Substitutions in a nanobody designed against a Mesorhizobium CcdB family protein

The target was a CcdB family protein from an unclassified Mesorhizobium.

Target sequence: MARFDVYQGDGPNLLLLDIQHDTFDYLDTRLVVPLMPVKGSPPAVQRLYPVFEIGGRRMLMATPLMSAVSARQLKKPISSLSGHRDEIISAIDFLQQGH

Starting nanobody, numbered sequentially rather than by an antibody scheme: QVQLQESGGGLVQSGGSLRLSCAASRNDIWILVSGWYRQAPGNQRELVASISAVGIKKYVDSVKGRFTISRDIAENTVYLQMNSLNPEDTAVYYCKGGLLYGDRIYDYWGKGTQVTVSS

The two are predicted to dock like this:
Amino acid sequence: MARFDVYQGDGPNLLLLDIQHDTFDYLDTRLVVPLMPVKGSPPAVQRLYPVFEIGGRRMLMATPLMSAVSARQLKKPISSLSGHRDEIISAIDFLQQGH
Amino acid sequence: QVQLQESGGGLVQSGGSLRLSCAASRNDIWILVSGWYRQAPGNQRELVASISAVGIKKYVDSVKGRFTISRDIAENTVYLQMNSLNPEDTAVYYCKGGLLYGDRIYDYWGKGTQVTVSS
């Protein structure tokens, strides 16, 4: 598992984005953010809720809903958003720092 | 406007099964945090099961091993599979959803569905 790996969540339409730094791979938990199919208009605060294309679908990163899960729940990653590192980090920093 | 609607309730004999569904009235929103509650006559409404935005499921002790919460985020639908029902499970069952709308999360309640378990 690596930071920005994408995992299958519960059911066919939820993905989980791993945002935990690789230094902490030894922990039994991973900090993840839900990725959900875009429906209608995206939220107005787009920097906080970035949208990525994954497997031909537009997926919204619901940054405020990040949570720890057991590392054992994260099986084989299905893709990676490492190419979007700066946008992901910007969303997390916006949530935490407000600027 | 947003409404949550439960379905799948009814009368069932002890030992039987029911599957409850809770659907939002719109397809342009998400149910992000979900729970099922129940209320028997003369009692307070109690949490039965919940599922977090990332899929963490929790259950009250009296239903562990018998009930399973699940959801389909694309369809804005949350489910409660109820197996091995007994008369103590008789109640009105309500769903509660955390809905992402605009840039805020709002809590909404369903109208309830009756579950009756006969001996």
């Amino acid at each position: 598992m690596a930071r920005f790996d994408v995992y299958q969540g519960d059911g066919p339409n939820l993905l989980l984005l791993d945002i935990q730094h690789d230094t902490f791979d030894y922990l039994d938990t991973r900090l993840v953010v839900p990725l959900m199919p875009v429906k209608g208009s995206p939220p107005a605060v787009q920097r906080l809720y970035p949208v990525f294309e994954i497997g031909g679908r537009r997926m919204l990163m619901a940054t405020p809903l990040m949570s720890a899960v057991s590392a054992r729940q994260l099986k084989k990653p299905i893709s990676s958003l490492s190419g979007h590192r700066d946008e992901i980090i910007s969303a997390i920093d916006f949530l935490q720092q407000g600027h | 406007q947003v409404q949550l609607q439960e379905s799948g309730g009814g009368l069932v004999q002890s030992g039987g099964s029911l599957r409850l569904s809770c659907a939002a009235s719109r397809n342009d929103i998400w149910i992000l945090v979900s729970g099922w509650y129940r209320q028997a006559p003369g009692n307070q409404r109690e949490l039965v099961a919940s599922i977090s935005a990332v899929g963490i499921k929790k259950y009250v002790d009296s239903v562990k091993g018998r009930f399973t919460i699940s959801r389909d985020i694309a369809e804005n639908t949350v489910y409660l599979q109820m197996n091995s029902l007994n008369p103590e499970d008789t109640a009105v069952y309500y769903c509660k959803g955390g809905l992402l709308y605009g840039d805020r999360i709002y809590d909404y309640w369903g109208k309830g569905t009756q579950v009756t378990v006969s001996s």

All structures and effects on binding were computational predictions, presumably reasonable but never measured.

Mutant 1 carried I29F/W30Y/L32Y/V54T. In the binder's CDR1, I29 had grazed target K39, W30 had lain along target M36 to K39, and L32 had touched target M36 and L65. In CDR2, V54 had covered target L16, V32, P34, S67 and V69. The set was expected to improve binding. Binder Y30 reached target L60 and hydrogen-bonded to the backbone of P37 and K39, while binder N27 and the F29 backbone also bonded to K39. Binder Y32 retained target L65, and T54 retained target L16, V32 and P34 while bonding to S67. Adding hydrogen bonds beside hydrophobic packing plausibly helped, although no single substitution could be credited. This mutant became the reference, the design on which further mutants were built and against which they were judged.

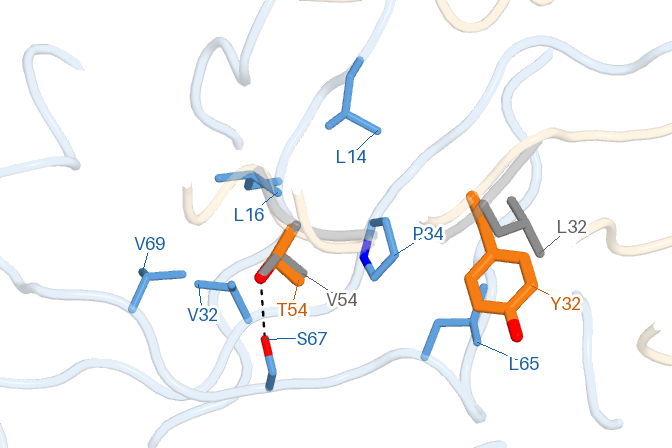
V54T and L32Y (old side chains gray, new ones orange) with target L14, L16, V32, P34, L65, S67 and V69 (blue). The close-ups each come from a single predicted structure, whose polar contacts are dashed; the text counts only contacts that most of the models share.

Mutant 2, I31G/K58N, changed a CDR1 and a CDR2 residue, neither in steady contact with the target. The pair appeared binding-neutral in the prediction. Binder G31 grazed target M36, and binder K57 replaced R71 in a salt bridge with target D10, apparently without net benefit.

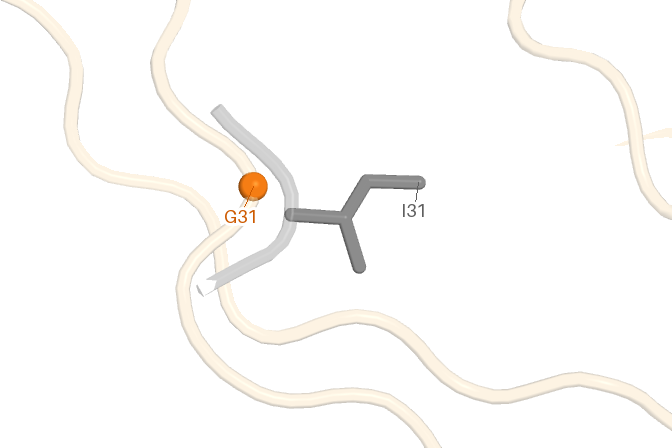
I31G, with no target residue near enough to draw.

Mutant 3 carried only I31G, removing a side chain with no lasting target contact. The binder was predicted to bind as before, and the reference stood. G31 had no steady partner either, suggesting that the isoleucine contributed little.

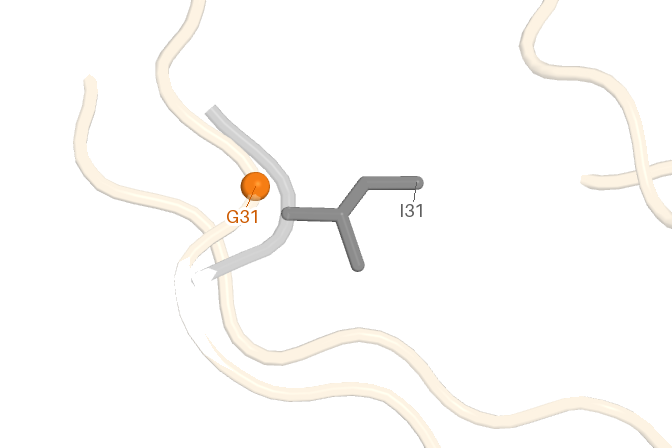
The I31G site in the binder.

Mutant 4 was F29W/I51L. Binder F29 had bonded to target K39 through its backbone, and I51 in CDR2 had rested against target D10. All told, the variant was predicted to bind more weakly. W29 kept the backbone bond, but L51 scarcely reached D10, and the contacts of binder N27 with target K39 and binder Y101 with target S41 disappeared. Either the larger ring or the altered branching may have disturbed the fit.

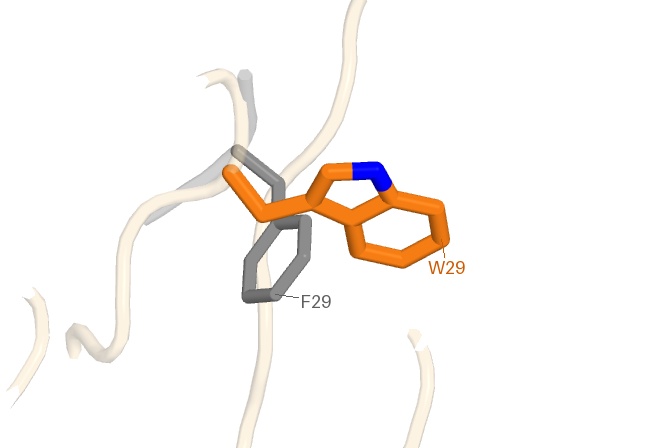
F29W, with no target residue within drawing range.

Mutant 5, Y30D, replaced the tyrosine lying against target M36, P37, K39 and L60. The computed effect on binding was strongly negative. D30 formed a salt bridge with target K39 but gave up the other packing and the bonds to the target backbone. A complementary charge evidently could not replace a ring that covered nonpolar surface and also offered a hydroxyl.

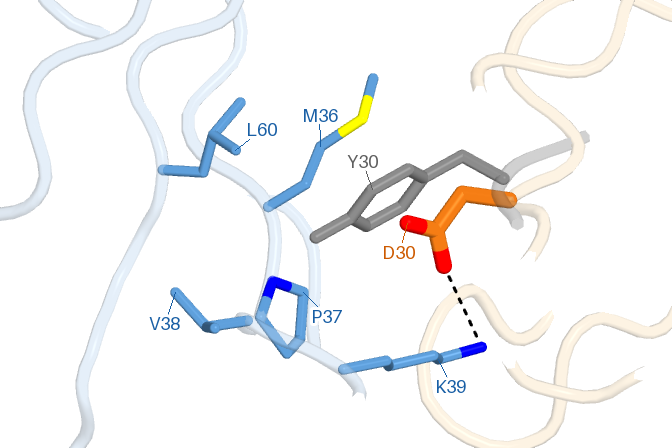
Y30D with target M36, P37, V38, K39 and L60.

Mutant 6, F29Y/Y101L, altered F29, backbone-bonded to target K39, and the CDR3 residue Y101, which leaned on target S41. It was predicted to bind less tightly than the reference. Y29 preserved the backbone bond, but L101 left the target and binder N27 lost its bond to K39. Mutant 4 had shown similar losses, so enlarging residue 29 may have contributed.

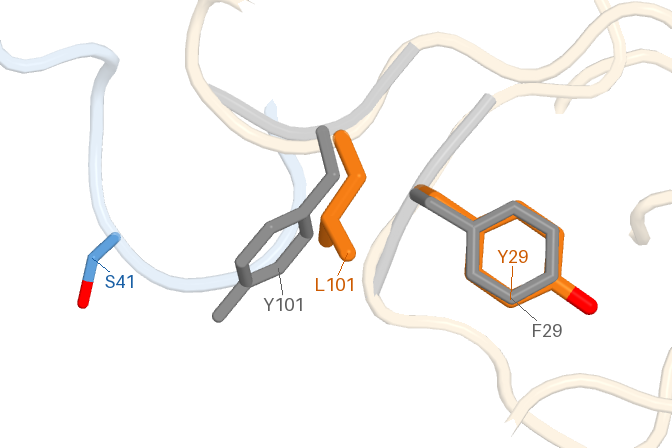
F29Y and Y101L with target S41.

Mutant 7 carried only K58N, at a CDR2 position without a steady target partner. It was expected to leave binding as it was. N58 likewise stayed clear of the target, and the reference was unchanged.

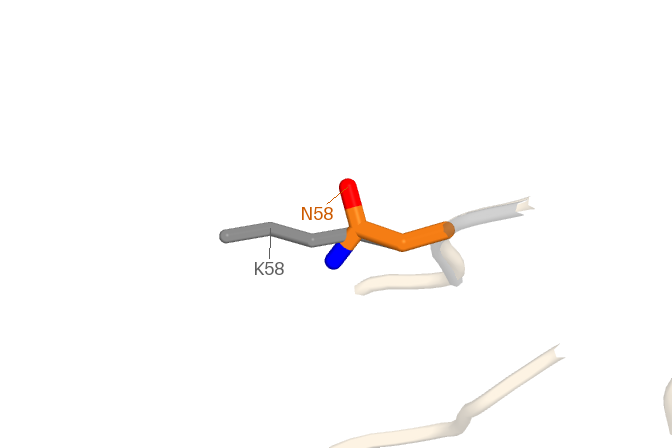
K58N, with no target residue close enough to show.

Mutant 8, K58N/L99F, paired that substitution with one in CDR3, where L99 also lacked a steady partner. Taken together, they appeared to favor binding in the model, and the mutant became the reference. Neither new residue engaged the target. Binder K57 took over the salt bridge to target D10, binder I73 gained target P37, and binder Y30 gained target V38 while losing its bond to P37. These shifts had also occurred in the neutral mutant 2, so they did not explain the gain. Because K58N alone was neutral, L99F was the likelier cause, perhaps through an effect on loop shape.

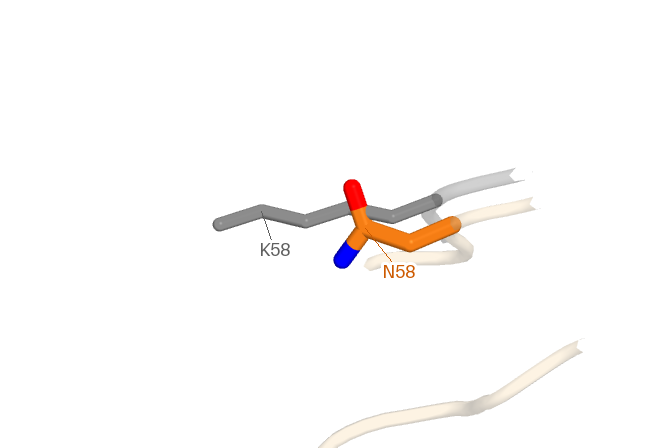
The K58N site in the binder.

Mutant 9 was Y30V/I56F. Binder Y30 had covered target M36, V38, K39 and L60, and I56 in CDR2 had touched target V69. The binder was now predicted to bind far less readily. V30 retained only M36 and K39, F56 had no steady contact, and binder framework residues D72 and I73 lost contacts with target N13. Valine was probably too short for its site, although the phenylalanine could have shared the blame.

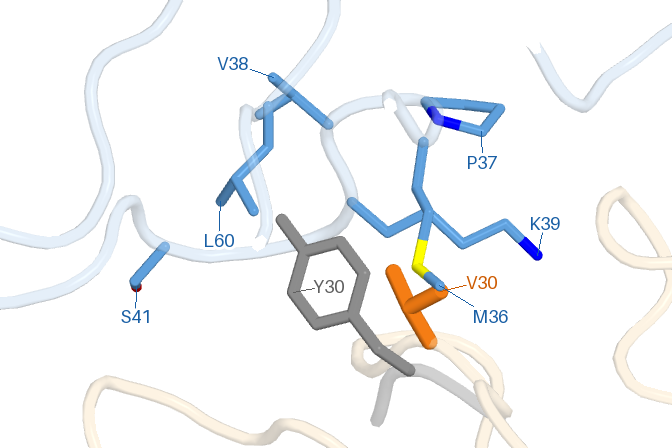
Y30V with target M36, P37, V38, K39, S41 and L60.

Mutant 10 carried Y32L/T54F/L100A/G102L. Binder Y32 had touched target L65, and T54 the patch around target V32. In CDR3, L100 had touched target Y49, and G102 had skimmed target S41, A44 and Y49. Overall, the variant was predicted to bind much more weakly. It could not be placed reliably on the target, so its contacts were unknown. Crowding at binder position 54 or 102 was one possible cause.

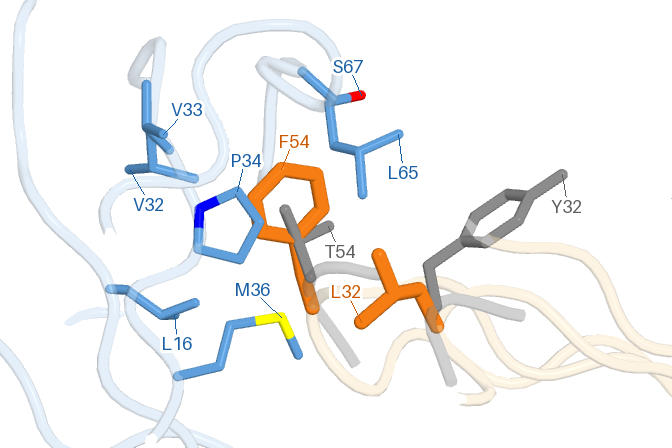
T54F and Y32L with target L16, V32, V33, P34, M36, L65 and S67.

Mutant 11, G102M, changed only the glycine that skimmed target S41, A44 and Y49. The modelled effect on binding was negative. M102 merely brushed target P42, and a new bond from binder D103 to the backbone of target V45 did not compensate. The loop probably needed the small size or flexibility of glycine.

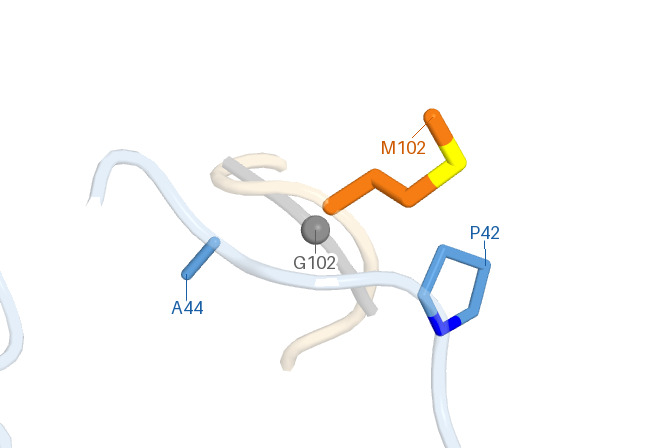
G102M with target P42 and A44.

Mutant 12 was D28S/Y30F/I51F/I56G. In CDR1, D28 had touched target G40, and Y30 had bonded to the backbone of target K39 besides its packing. In CDR2, I51 had grazed target D10 and I56 had met target V69. The variant was predicted to bind far less tightly than the reference, and no dependable arrangement of the complex emerged. Losing the tyrosine hydroxyl or the I56 side chain may have mattered, but the effects could not be separated.

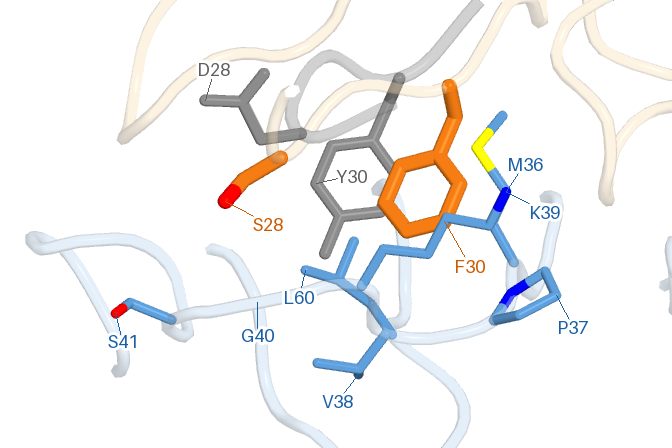
Y30F and D28S with target M36 to S41 and L60.

Mutant 13, I105A, shortened a CDR3 residue that had no steady target contact in the reference. It was expected to improve binding and became the new reference. A105 also stayed off the target, but binder D28 gained a backbone-to-backbone hydrogen bond with target S41 and binder Y101 reached target P42, while binder L100 left target Y49. The benefit seemed indirect, with the smaller side chain perhaps letting CDR1 and CDR3 settle against this target loop.

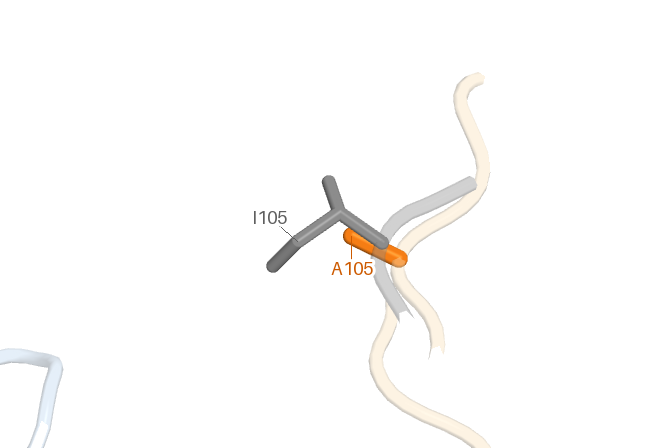
I105A, with no target residue near enough to draw.

Mutant 14 carried Y30V/Y32L/T54V/Y106Q. Binder Y30 had spanned target M36, V38, K39, S41 and L60, Y32 had touched target L65, and T54 had bonded to target S67. Y106 in CDR3 had no steady partner. As a set, the substitutions appeared to disfavor predicted binding strongly. V30 disengaged, L32 made only glancing contact, V54 packed without the hydrogen bond, and Q106 stayed clear. Binder F29 moved onto target M36 to V38, but binder N27 and D28 lost their hold, suggesting an unfavorable rearrangement of CDR1.

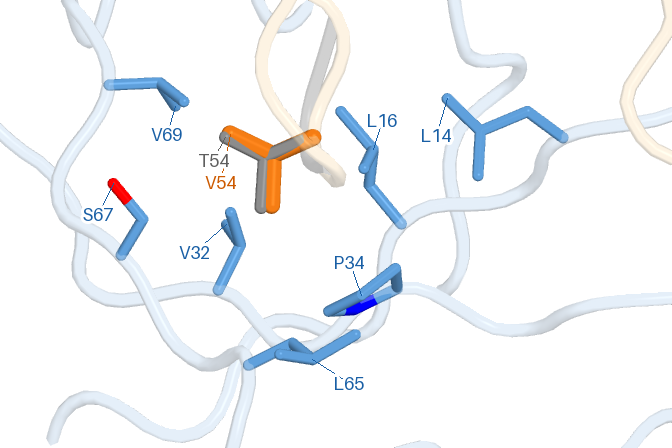
T54V with target L14, L16, V32, P34, L65, S67 and V69.

Mutant 15 was N27Y/F29Y/Y30W/G102M. Binder N27 and Y30 had hydrogen-bonded to target K39, F29 had grazed it, and the G102 backbone had bonded to target S41. The binder was now modelled as binding far less readily. Y27 and W30 still packed against the target and Y29 still grazed it, but these hydrogen bonds vanished and M102 had no steady contact. Aromatic bulk apparently could not replace the polar contacts, although G102M had already been unfavorable alone.

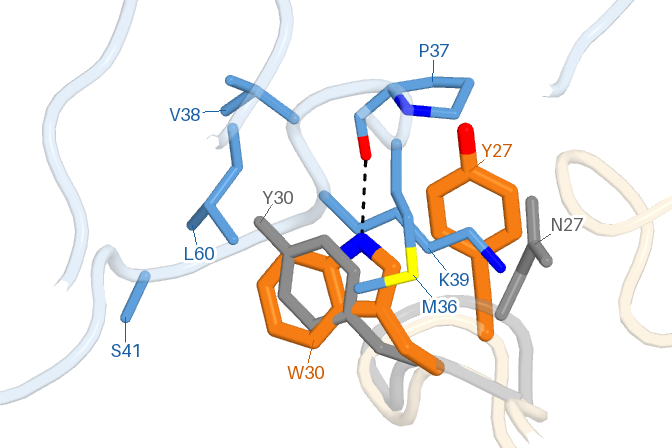
Y30W and N27Y with target M36, P37, V38, K39, S41 and L60.

Mutant 16, Y30V/T54L, altered the tyrosine beside target M36 and K39 and the threonine on target L16, V32, P34 and S67. All told, it was predicted to bind much more weakly. The binder shifted, with V30 keeping only target M36 and L60, and L54 only target P34 and S67. New contacts, including a salt bridge from binder E75 to target K39, seemingly could not offset the poorer fit at both sites.

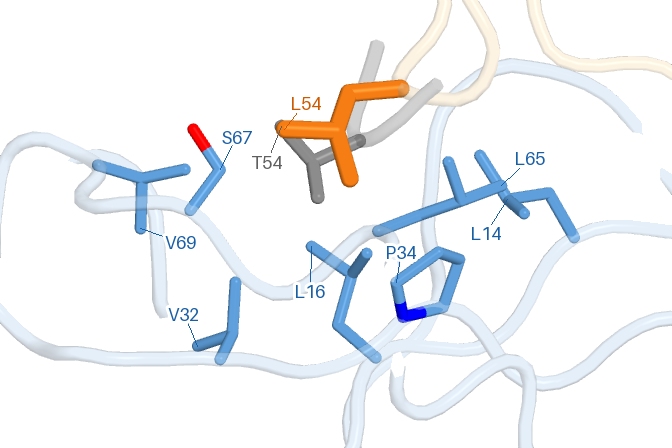
T54L with target L14, L16, V32, P34, L65, S67 and V69.

Mutant 17, Y30E/K57L, replaced the same tyrosine and the CDR2 lysine paired with target D10. The predicted effect on binding was strongly negative. E30 touched only target K39, and L57 had no steady partner. Since binder R71 restored a salt bridge to D10, lost aromatic packing was a plausible cause, as with Y30D, though it was not isolated here.

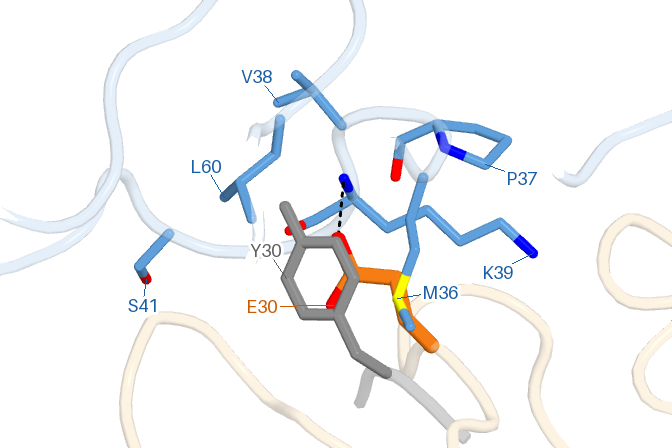
Y30E with target M36, P37, V38, K39, S41 and L60.

Mutant 18 carried Y30R/I56V/Y101M/D103S. Besides Y30, it changed I56 on target V69, Y101 on target S41 and P42, and D103 on target A44. It was predicted to bind far less tightly than the reference. R30 and V56 made only marginal contacts, while M101 and S103 disengaged. Packing thinned across all three CDRs, and arginine may also have been ill suited beside the positive charge of target K39.

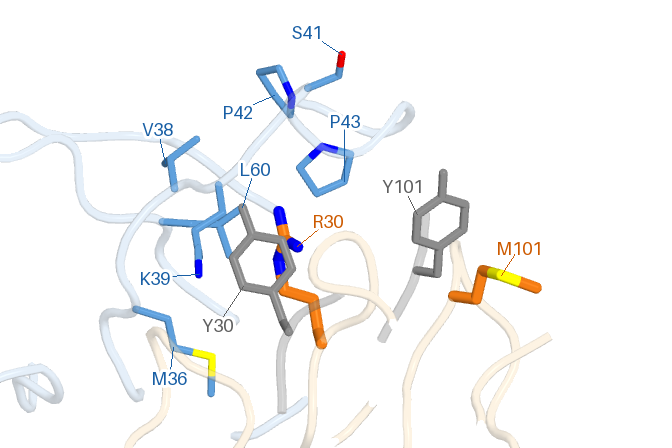
Y30R and Y101M with target M36, V38, K39, S41, P42, P43 and L60.

Mutant 19 was I31V/I51M/I56F/G102N. Binder I31 had grazed target M36, I51 and I56 had rested on target D10 and V69 respectively, and G102 had bonded to target S41. The set was expected to weaken binding. V31 behaved as before, but M51 loosened, F56 again missed V69, and N102 lost the S41 bond, as did binder D28. A poorer fit in CDR2, CDR3 or both was the likely reason.

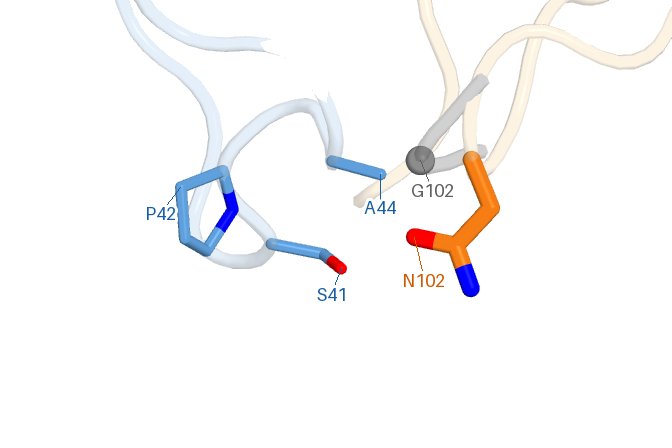
G102N with target S41, P42 and A44.

The best design overall was mutant 13, which had accumulated I29F/W30Y/L32Y/V54T/K58N/L99F/I105A. It was predicted to bind far better than the starting nanobody, and its interface was modelled with confidence.

Final sequence: QVQLQESGGGLVQSGGSLRLSCAASRNDFYIYVSGWYRQAPGNQRELVASISATGIKNYVDSVKGRFTISRDIAENTVYLQMNSLNPEDTAVYYCKGGFLYGDRAYDYWGKGTQVTVSS

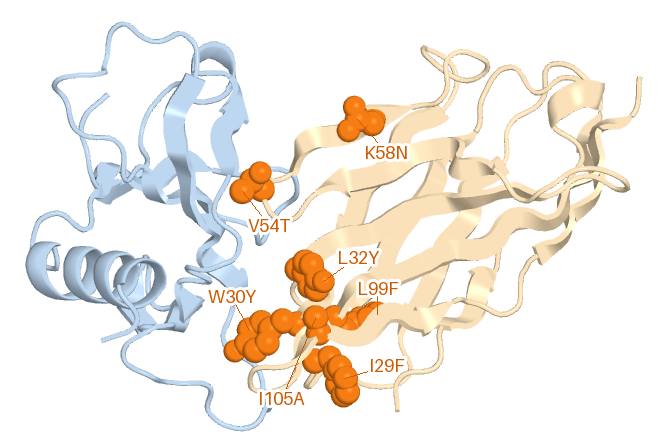
The whole final complex, with the target pale blue, the binder pale orange and side chains that differ from the start as orange spheres.

The predictions favored a binder that held both the target's hydrophobic strand surface and its V38 to P42 loop. At binder position 30 they favored tyrosine, packing against target M36, V38 and L60 while bonding to the K39 backbone. Every mutant that replaced it fared far worse, although only aspartate was tested alone. At binder position 54, always changed alongside others, they favored a compact threonine that fitted target L16, V32 and P34 and bonded to S67. Supporting packing came from binder Y32 and A53 on target L65, binder I56 on target V69, and framework I73 on target L14 and M36. Polar contacts joined binder N27 and N76 to target K39, the binder's D28 and G102 backbones to target S41, and binder K57 to target D10.

In CDR3, the predictions favored glycine at 102 next to Y101, together with F99 and A105, which seemed to act indirectly. They disfavored small or charged residues at binder position 30 and added bulk at 102. With less certainty, because those substitutions came in combinations, they also disfavored larger side chains at binder positions 29, 54 and 56.